Substitutions in a minibinder against an aminopeptidase P family protein

The target is the aminopeptidase P family N-terminal domain-containing protein from a Mesorhizobium species.

Target sequence: MNEPTNSGMDFPVEEYRTRLQRTQEEMAKHDLPVLLLHQPENIQYLTGLDSGAGFFSYHAVAVPSHGDPVLILRDVEIPAAHVTSWVRSHTSYA

Starting binder: SEEERRERLEFLRIILEAIAKLIEDPDPQMRKVARELGKILVRYAKRFSPETRRLLRRLAEAAKDPKTPPSVIKELASEAKNAQ

A model of the two together, with the target as the first chain:
């Protein structure tokens, strides 16, 4: 299960990386060293993550000023991240 | 409302647990993310108890100092999580 397949991604990785770069440039203009997002639409916009509408889990993504974002999600959402998201850095909770 | 308060508390707990795990990650970029999150959580604190706010301020001050050991960051995040 652990290899990301990207088979469920809405866009190529290059599109998401462009979105990330523009977000990080905007963060730099506002002196934001980290951006914490928790709305599902914003998380999906940057990361592709689509874990399904029926879960009551709280997701987040931490966007650093440089480098890849970190997904913060429940353990059970990791397979969805491997299918729908380009982001490989996760931390999870039960 | 009570539901909104519960949601804010649960979100805070999730982020504090993430900090505690990331600060010990072997990847230095993940440890950096943990410190940056530690610095900012106090900004979301005005709706929380005085004890929680105090712990988040201590976490922010500790996270600002790059010499603070990861174990101190982890302990402060865990204390703030448990103060709920």
């Amino acid at each position: 299960m652990n290899e990301p397949t990207n088979s469920g991604m809405d866009f190529p990785v290059e599109e998401y990386r462009t979105r990330l770069q523009r977000t990080q440039e905007e963060m730099a203009k506002h002196d934001l060293p980290v951006l914490l997002l928790h709305q599902p639409e914003n998380i999906q916009y940057l990361t592709g993550l689509d874990s399904g509408a029926g879960f009551f889990s709280y997701h987040a993504v931490a966007v650093p000023s440089h480098g890849d974002p970190v997904l913060i999600l429940r353990d059970v959402e990791i397979p969805a991240a491997h299918v729908t998201s380009w982001v490989r850095s996760h931390t999870s909770y039960a | 409302s009570e539901e909104e308060r519960r949601e804010r508390l649960e979100f805070l707990r999730i982020i504090l647990e993430a900090i505690a795990k990331l600060i010990e990650d072997p990847d230095p970029q993940m440890r950096k993310v943990a410190r940056e999150l530690g610095k900012i959580l106090v900004r979301y604190a005005k709706r929380f108890s005085p004890e929680t706010r105090r712990l988040l301020r201590r976490l922010a001050e500790a996270a600002k100092d790059p010499k603070t050991p990861p174990s101190v960051i982890k302990e402060l995040a865990s204390e703030a999580k448990n103060a709920q």

None of these binders has been made or assayed; all structures and binding effects are predictions.

Q: Binder Glu10, in helix 1, rests against target Tyr58. Is Glu10→Lys a predicted improvement or regression over the starting design, our incumbent?

A: Neither; it performs on par. Lysine keeps the contact, and binder Glu7 gains a hydrogen bond to that tyrosine. Charge seems to matter little here.

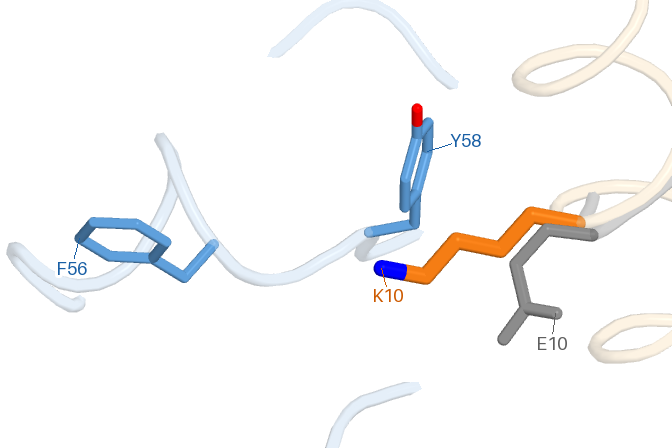
Glu10→Lys near target Phe56 and Tyr58, with the old side chain gray, the new one orange and target residues blue. Here and below, any dashes link polar atoms that lie close in one sampled model; some don't hold up in repeat predictions, and the text doesn't count them.

Q: Does Glu10→Arg, at the same contact with target Tyr58, raise, lower or preserve predicted binding?

A: It preserves it, and the incumbent stays. Arginine also lies against the ring, which probably needs only a side chain's hydrocarbon stem.

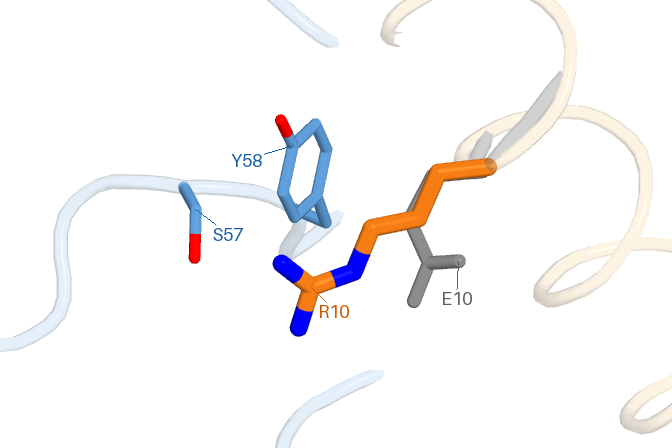
Glu10→Arg near target Ser57 and Tyr58.

Q: Binder Val33, in helix 2, touches target Pro64 and Val70. Would Val33→His be expected to outcompete the incumbent?

A: No, it would plausibly lose by a wide margin. No reliable bound arrangement emerges. Histidine may be too large and polar for this nonpolar patch.

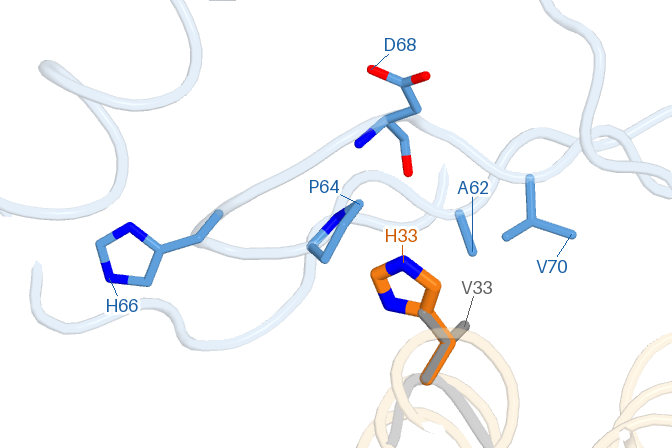
Val33→His overlaid on the incumbent's pose, near target Pro64 and Val70.

Q: Binder Lys21 hydrogen-bonds to the backbone of target Ser92. Is predicted binding increased, decreased or unchanged by Lys21→Asn?

A: Unchanged, so lysine stays. Asparagine makes a bond to the same backbone, which may explain the tie. Binder Glu36 also picks up target Pro33.

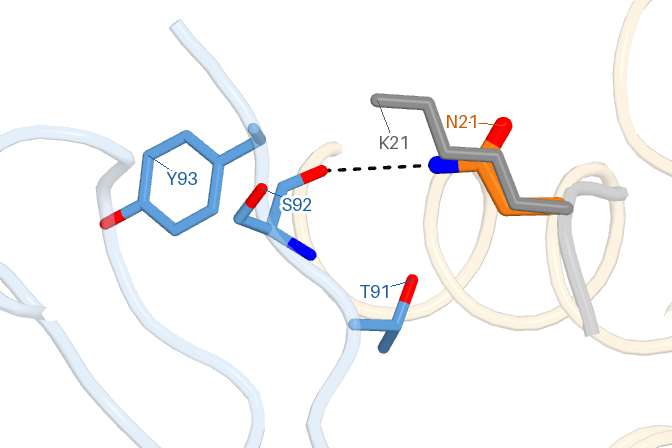
Lys21→Asn near target Thr91, Ser92 and Tyr93.

Q: Binder Glu10 meets target Tyr58, while binder Val33 meets target Pro64 and Val70. Is Glu10→Gln + Val33→Arg a modelled improvement or regression?

A: A large regression, with the binder's placement uncertain. Neither substitution is tested alone, but position 10's tolerance suggests that the trouble is a long, charged arginine in a nonpolar site.

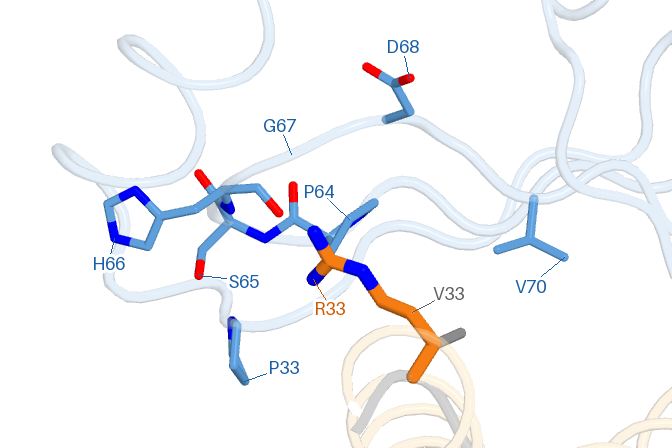
Val33→Arg overlaid on the incumbent's pose, near target Pro64, His66 and Val70.

Q: Binder Leu22, in helix 1, sits against target Val70 and Thr91. Does Leu22→Ile raise, lower or preserve computed binding?

A: It lowers it sharply, leaving no dependable picture of the contacts. The two side chains are the same size, so branching next to the backbone may spoil the fit.

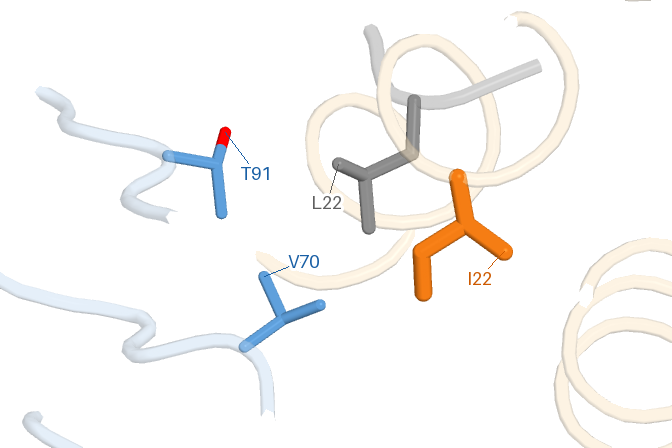
Leu22→Ile near target Val70 and Thr91.

Q: In helix 2, binder Glu36 touches target Val34, and binder Leu37 touches target Val34, Leu36 and Ala62. Would Glu36→Ala + Leu37→Phe outcompete the incumbent?

A: No, it is predicted to lose badly, and it cannot be placed with confidence. Phenylalanine may crowd the target's strands, or alanine may give up useful packing; the effects cannot be separated.

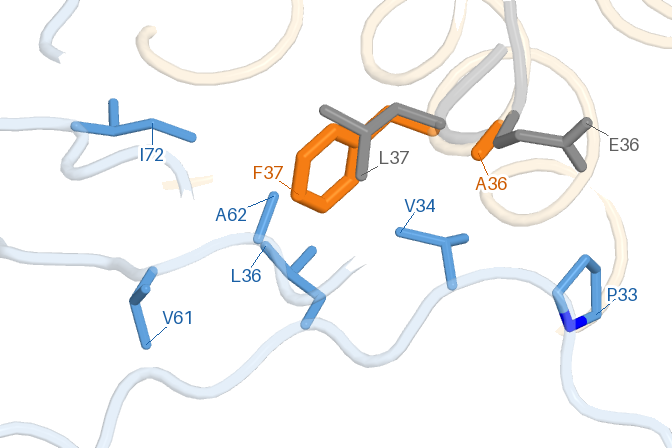
Glu36→Ala + Leu37→Phe overlaid on the incumbent's pose, near target Val34, Leu36 and Ala62.

Q: Binder Phe11, in helix 1, covers target Leu36, His38 and Ala60, and binder Lys21 bonds to the backbone of target Ser92. Is modelled binding increased, decreased or unchanged by Phe11→Tyr + Lys21→Leu?

A: Greatly decreased. Tyrosine meets target His38 and Tyr58 but leaves Leu36 and Ala60. The new leucine loses the hydrogen bond and only grazes target Thr91 and Ser92. Either loss could be responsible.

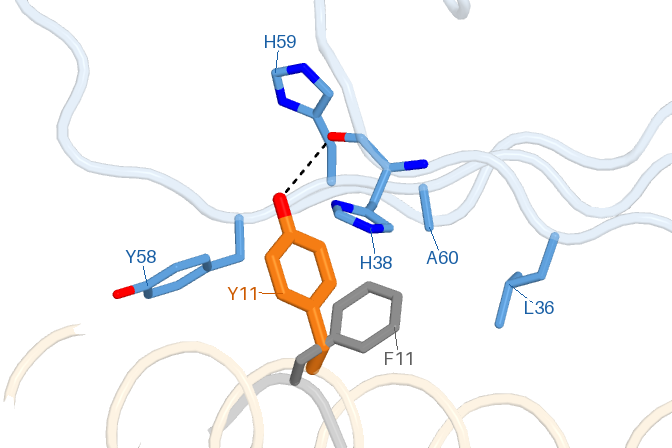
Phe11→Tyr near target Leu36, His38, Tyr58 and Ala60.

Q: Binder Ile14, in helix 1, lies against target Tyr58 and Tyr93. Is Ile14→Phe a predicted improvement or regression?

A: A large regression. The ring keeps both tyrosines and adds target His59, Ala60 and Ile72, while binder Phe11 reaches target Tyr58. These contacts do not explain the loss, though the extra bulk may cause strain.

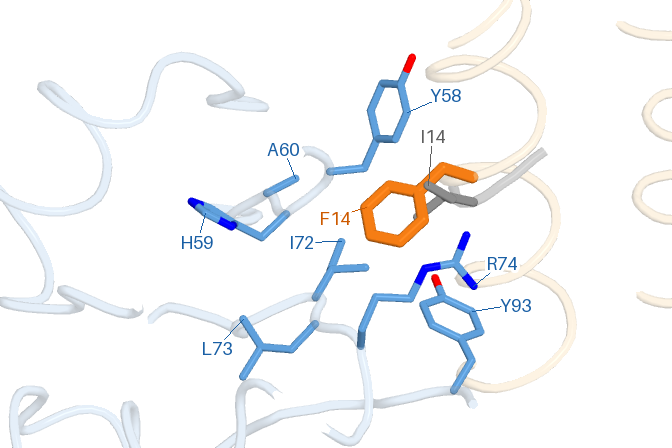
Ile14→Phe near target Tyr58, His59, Ala60, Ile72 and Tyr93.

Q: Does Val33→Phe, at the binder's contact with target Pro64 and Val70, raise, lower or preserve expected binding?

A: It lowers it severely, and the bound geometry is uncertain. Since a nonpolar ring fares like histidine and arginine, size is the likely common problem.

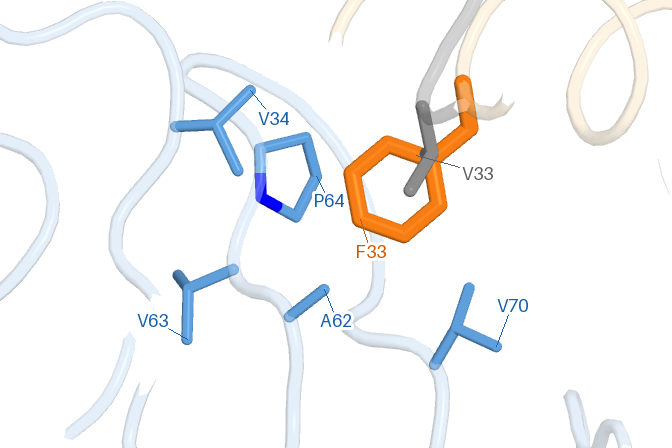
Val33→Phe near target Val34, Pro64 and Val70.

Q: Would Phe11→Thr, replacing the binder's ring over target Leu36, His38 and Ala60, outcompete the incumbent?

A: No, it is predicted to fall far behind. Threonine merely brushes target His38 and Tyr58, although binder Glu36 gains target Pro33. The small polar side chain probably leaves the ring's space unfilled.

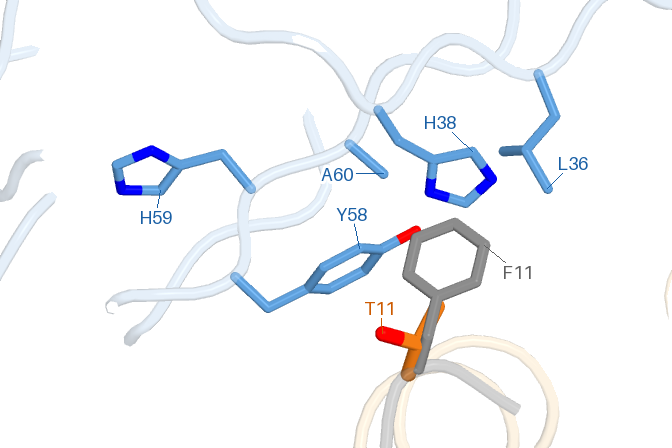
Phe11→Thr near target Leu36, His38, Tyr58 and Ala60.

Q: In helix 2, binder Lys32 has no lasting target contact, and binder Glu36 touches target Val34. Is computed binding increased, decreased or unchanged by Lys32→Arg + Glu36→Leu?

A: Increased, and this mutant becomes the incumbent. Arginine lies against target His66, in a loop, and hydrogen-bonds to its backbone and side chain. Leucine spans target Pro33, Val34 and Pro64, a nonpolar surface that plausibly suits it better than glutamate. Either or both may supply the gain.

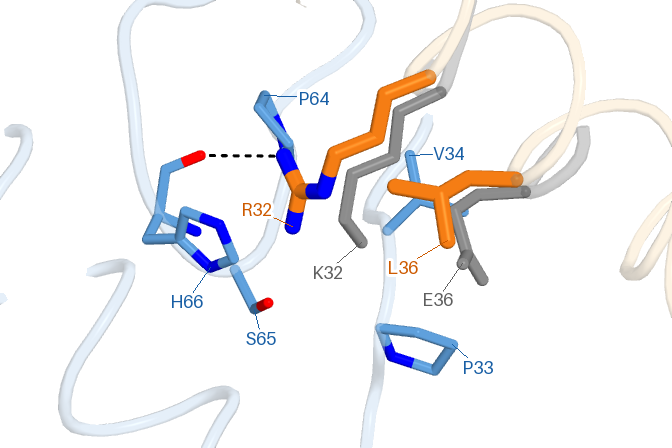
Lys32→Arg + Glu36→Leu near target Pro33, Val34, Pro64 and His66.

Q: Binder Glu10 still rests on target Tyr58. Is Glu10→Arg a predicted improvement or regression over the new incumbent?

A: Neither; it is level, and glutamate stays. Arginine keeps the contact and adds a hydrogen bond to the tyrosine, perhaps worth little more than a bond to water.

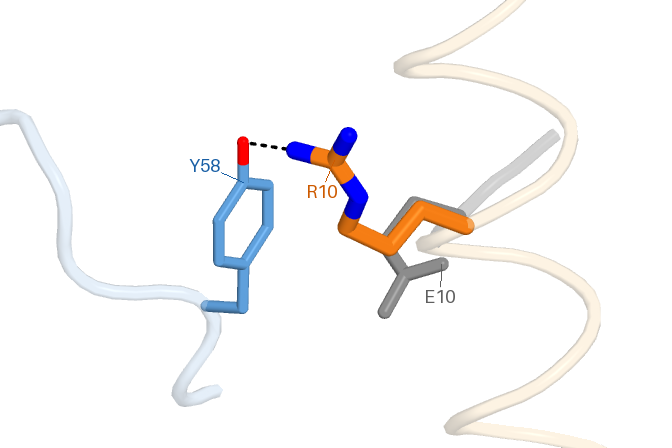
Glu10→Arg beside target Tyr58.

Q: Binder Leu36 covers target Pro33, Val34 and Pro64. Does Leu36→Phe raise, lower or preserve modelled binding?

A: It lowers it steeply, and no trustworthy complex emerges. A rigid ring may not fit where the smaller, more flexible leucine does.

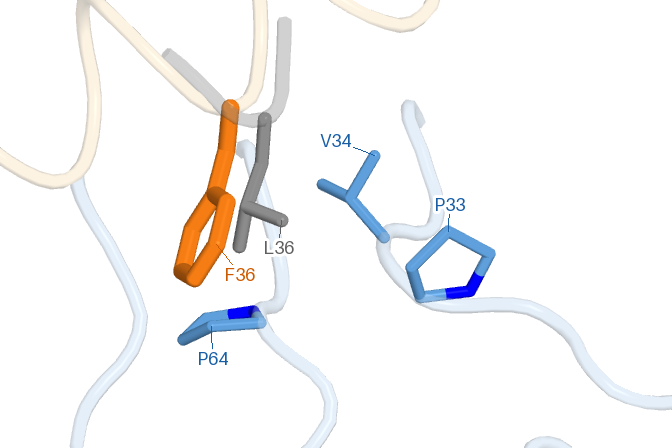
Leu36→Phe near target Pro33, Val34 and Pro64.

Q: Binder Ala18, in helix 1, faces target Ile72. Would Ala18→Val be expected to outcompete the incumbent?

A: No, it would plausibly lose heavily. Valine keeps target Ile72 and adds Thr91, but binder Leu22 loses target Val70, and binder Leu36 loses target Pro33. The extra bulk may wedge the proteins apart.

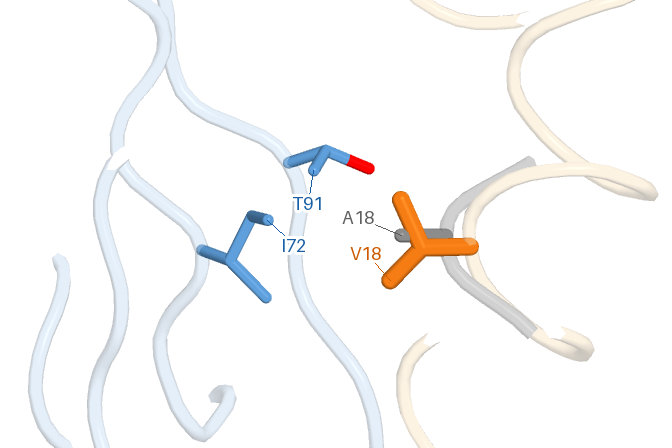
Ala18→Val near target Ile72 and Thr91.

Q: Binder Leu22 bridges target Val70 and Thr91. Is predicted binding increased, decreased or unchanged by Leu22→Gln?

A: Strongly decreased. Glutamine touches and hydrogen-bonds to target Thr91 but leaves Val70. Binder Ala18 and Lys21 also reach that threonine, and binder Gln29 bonds to the backbone of target Asp68. These additions apparently cannot replace leucine's nonpolar fit.

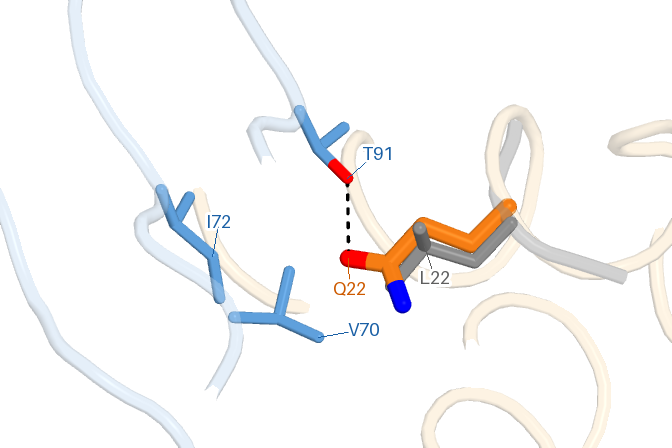
Leu22→Gln near target Val70, Ile72 and Thr91.

Q: Binder Met30, in helix 2, touches target Val70 and Ser89. Is Met30→Lys a computed improvement or regression?

A: An improvement, and it is kept. Lysine gives up target Val70, stays against Ser89 and hydrogen-bonds to the backbone of His90. Binder Gln29 gains a bond to the backbone of target Asp68. An amine probably suits this strand because a backbone carbonyl is available to accept its hydrogen bond.

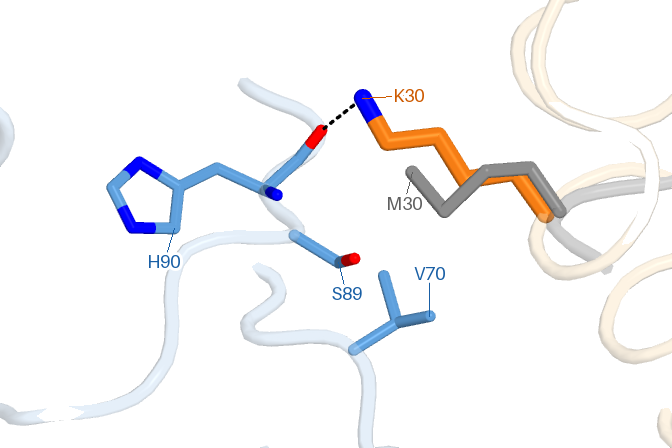
Met30→Lys near target Val70, Ser89 and His90.

The best design overall carries Met30→Lys + Lys32→Arg + Glu36→Leu. It is predicted to bind better than the start, with a confidently modelled interface.

Final binder: SEEERRERLEFLRIILEAIAKLIEDPDPQKRRVARLLGKILVRYAKRFSPETRRLLRRLAEAAKDPKTPPSVIKELASEAKNAQ

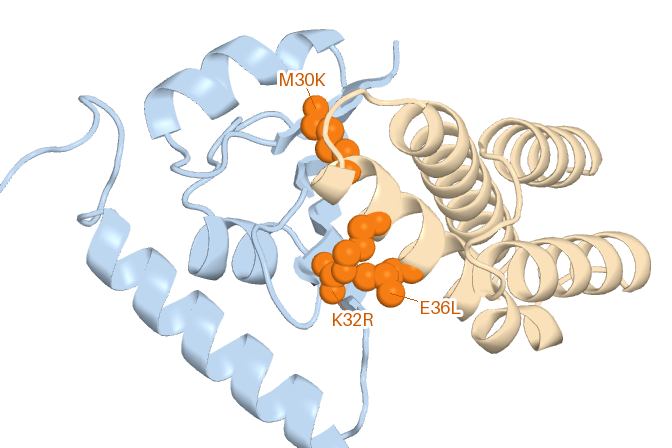
The final complex, with the target pale blue, the binder pale orange and the substituted side chains as orange spheres.

The predictions favor a closely fitted nonpolar core against the target's strands and neighboring loops. In binder helix 1, that means Phe11 over target Leu36, His38 and Ala60, Ile14 against target Tyr58 and Tyr93, a small Ala18 at target Ile72, and Leu22 on target Val70 and Thr91. In helix 2, it means a compact Val33 and leucines at 36 and 37, although position 37 is varied only in a double mutant.

Around that core, they favor hydrogen-bond donors on the binder: lysine or asparagine at 21 for the backbone of target Ser92, Lys30 for the backbone of target His90, and Arg32, tested only together with binder Leu36, for target His66. Binder position 10 accepts either charge.

They disfavor added bulk at binder positions 14, 18 and 33, an aromatic ring at 36, a small polar residue at 11, and isoleucine or glutamine at 22. Extra contacts alone are a poor guide to predicted binding when the core's fit changes.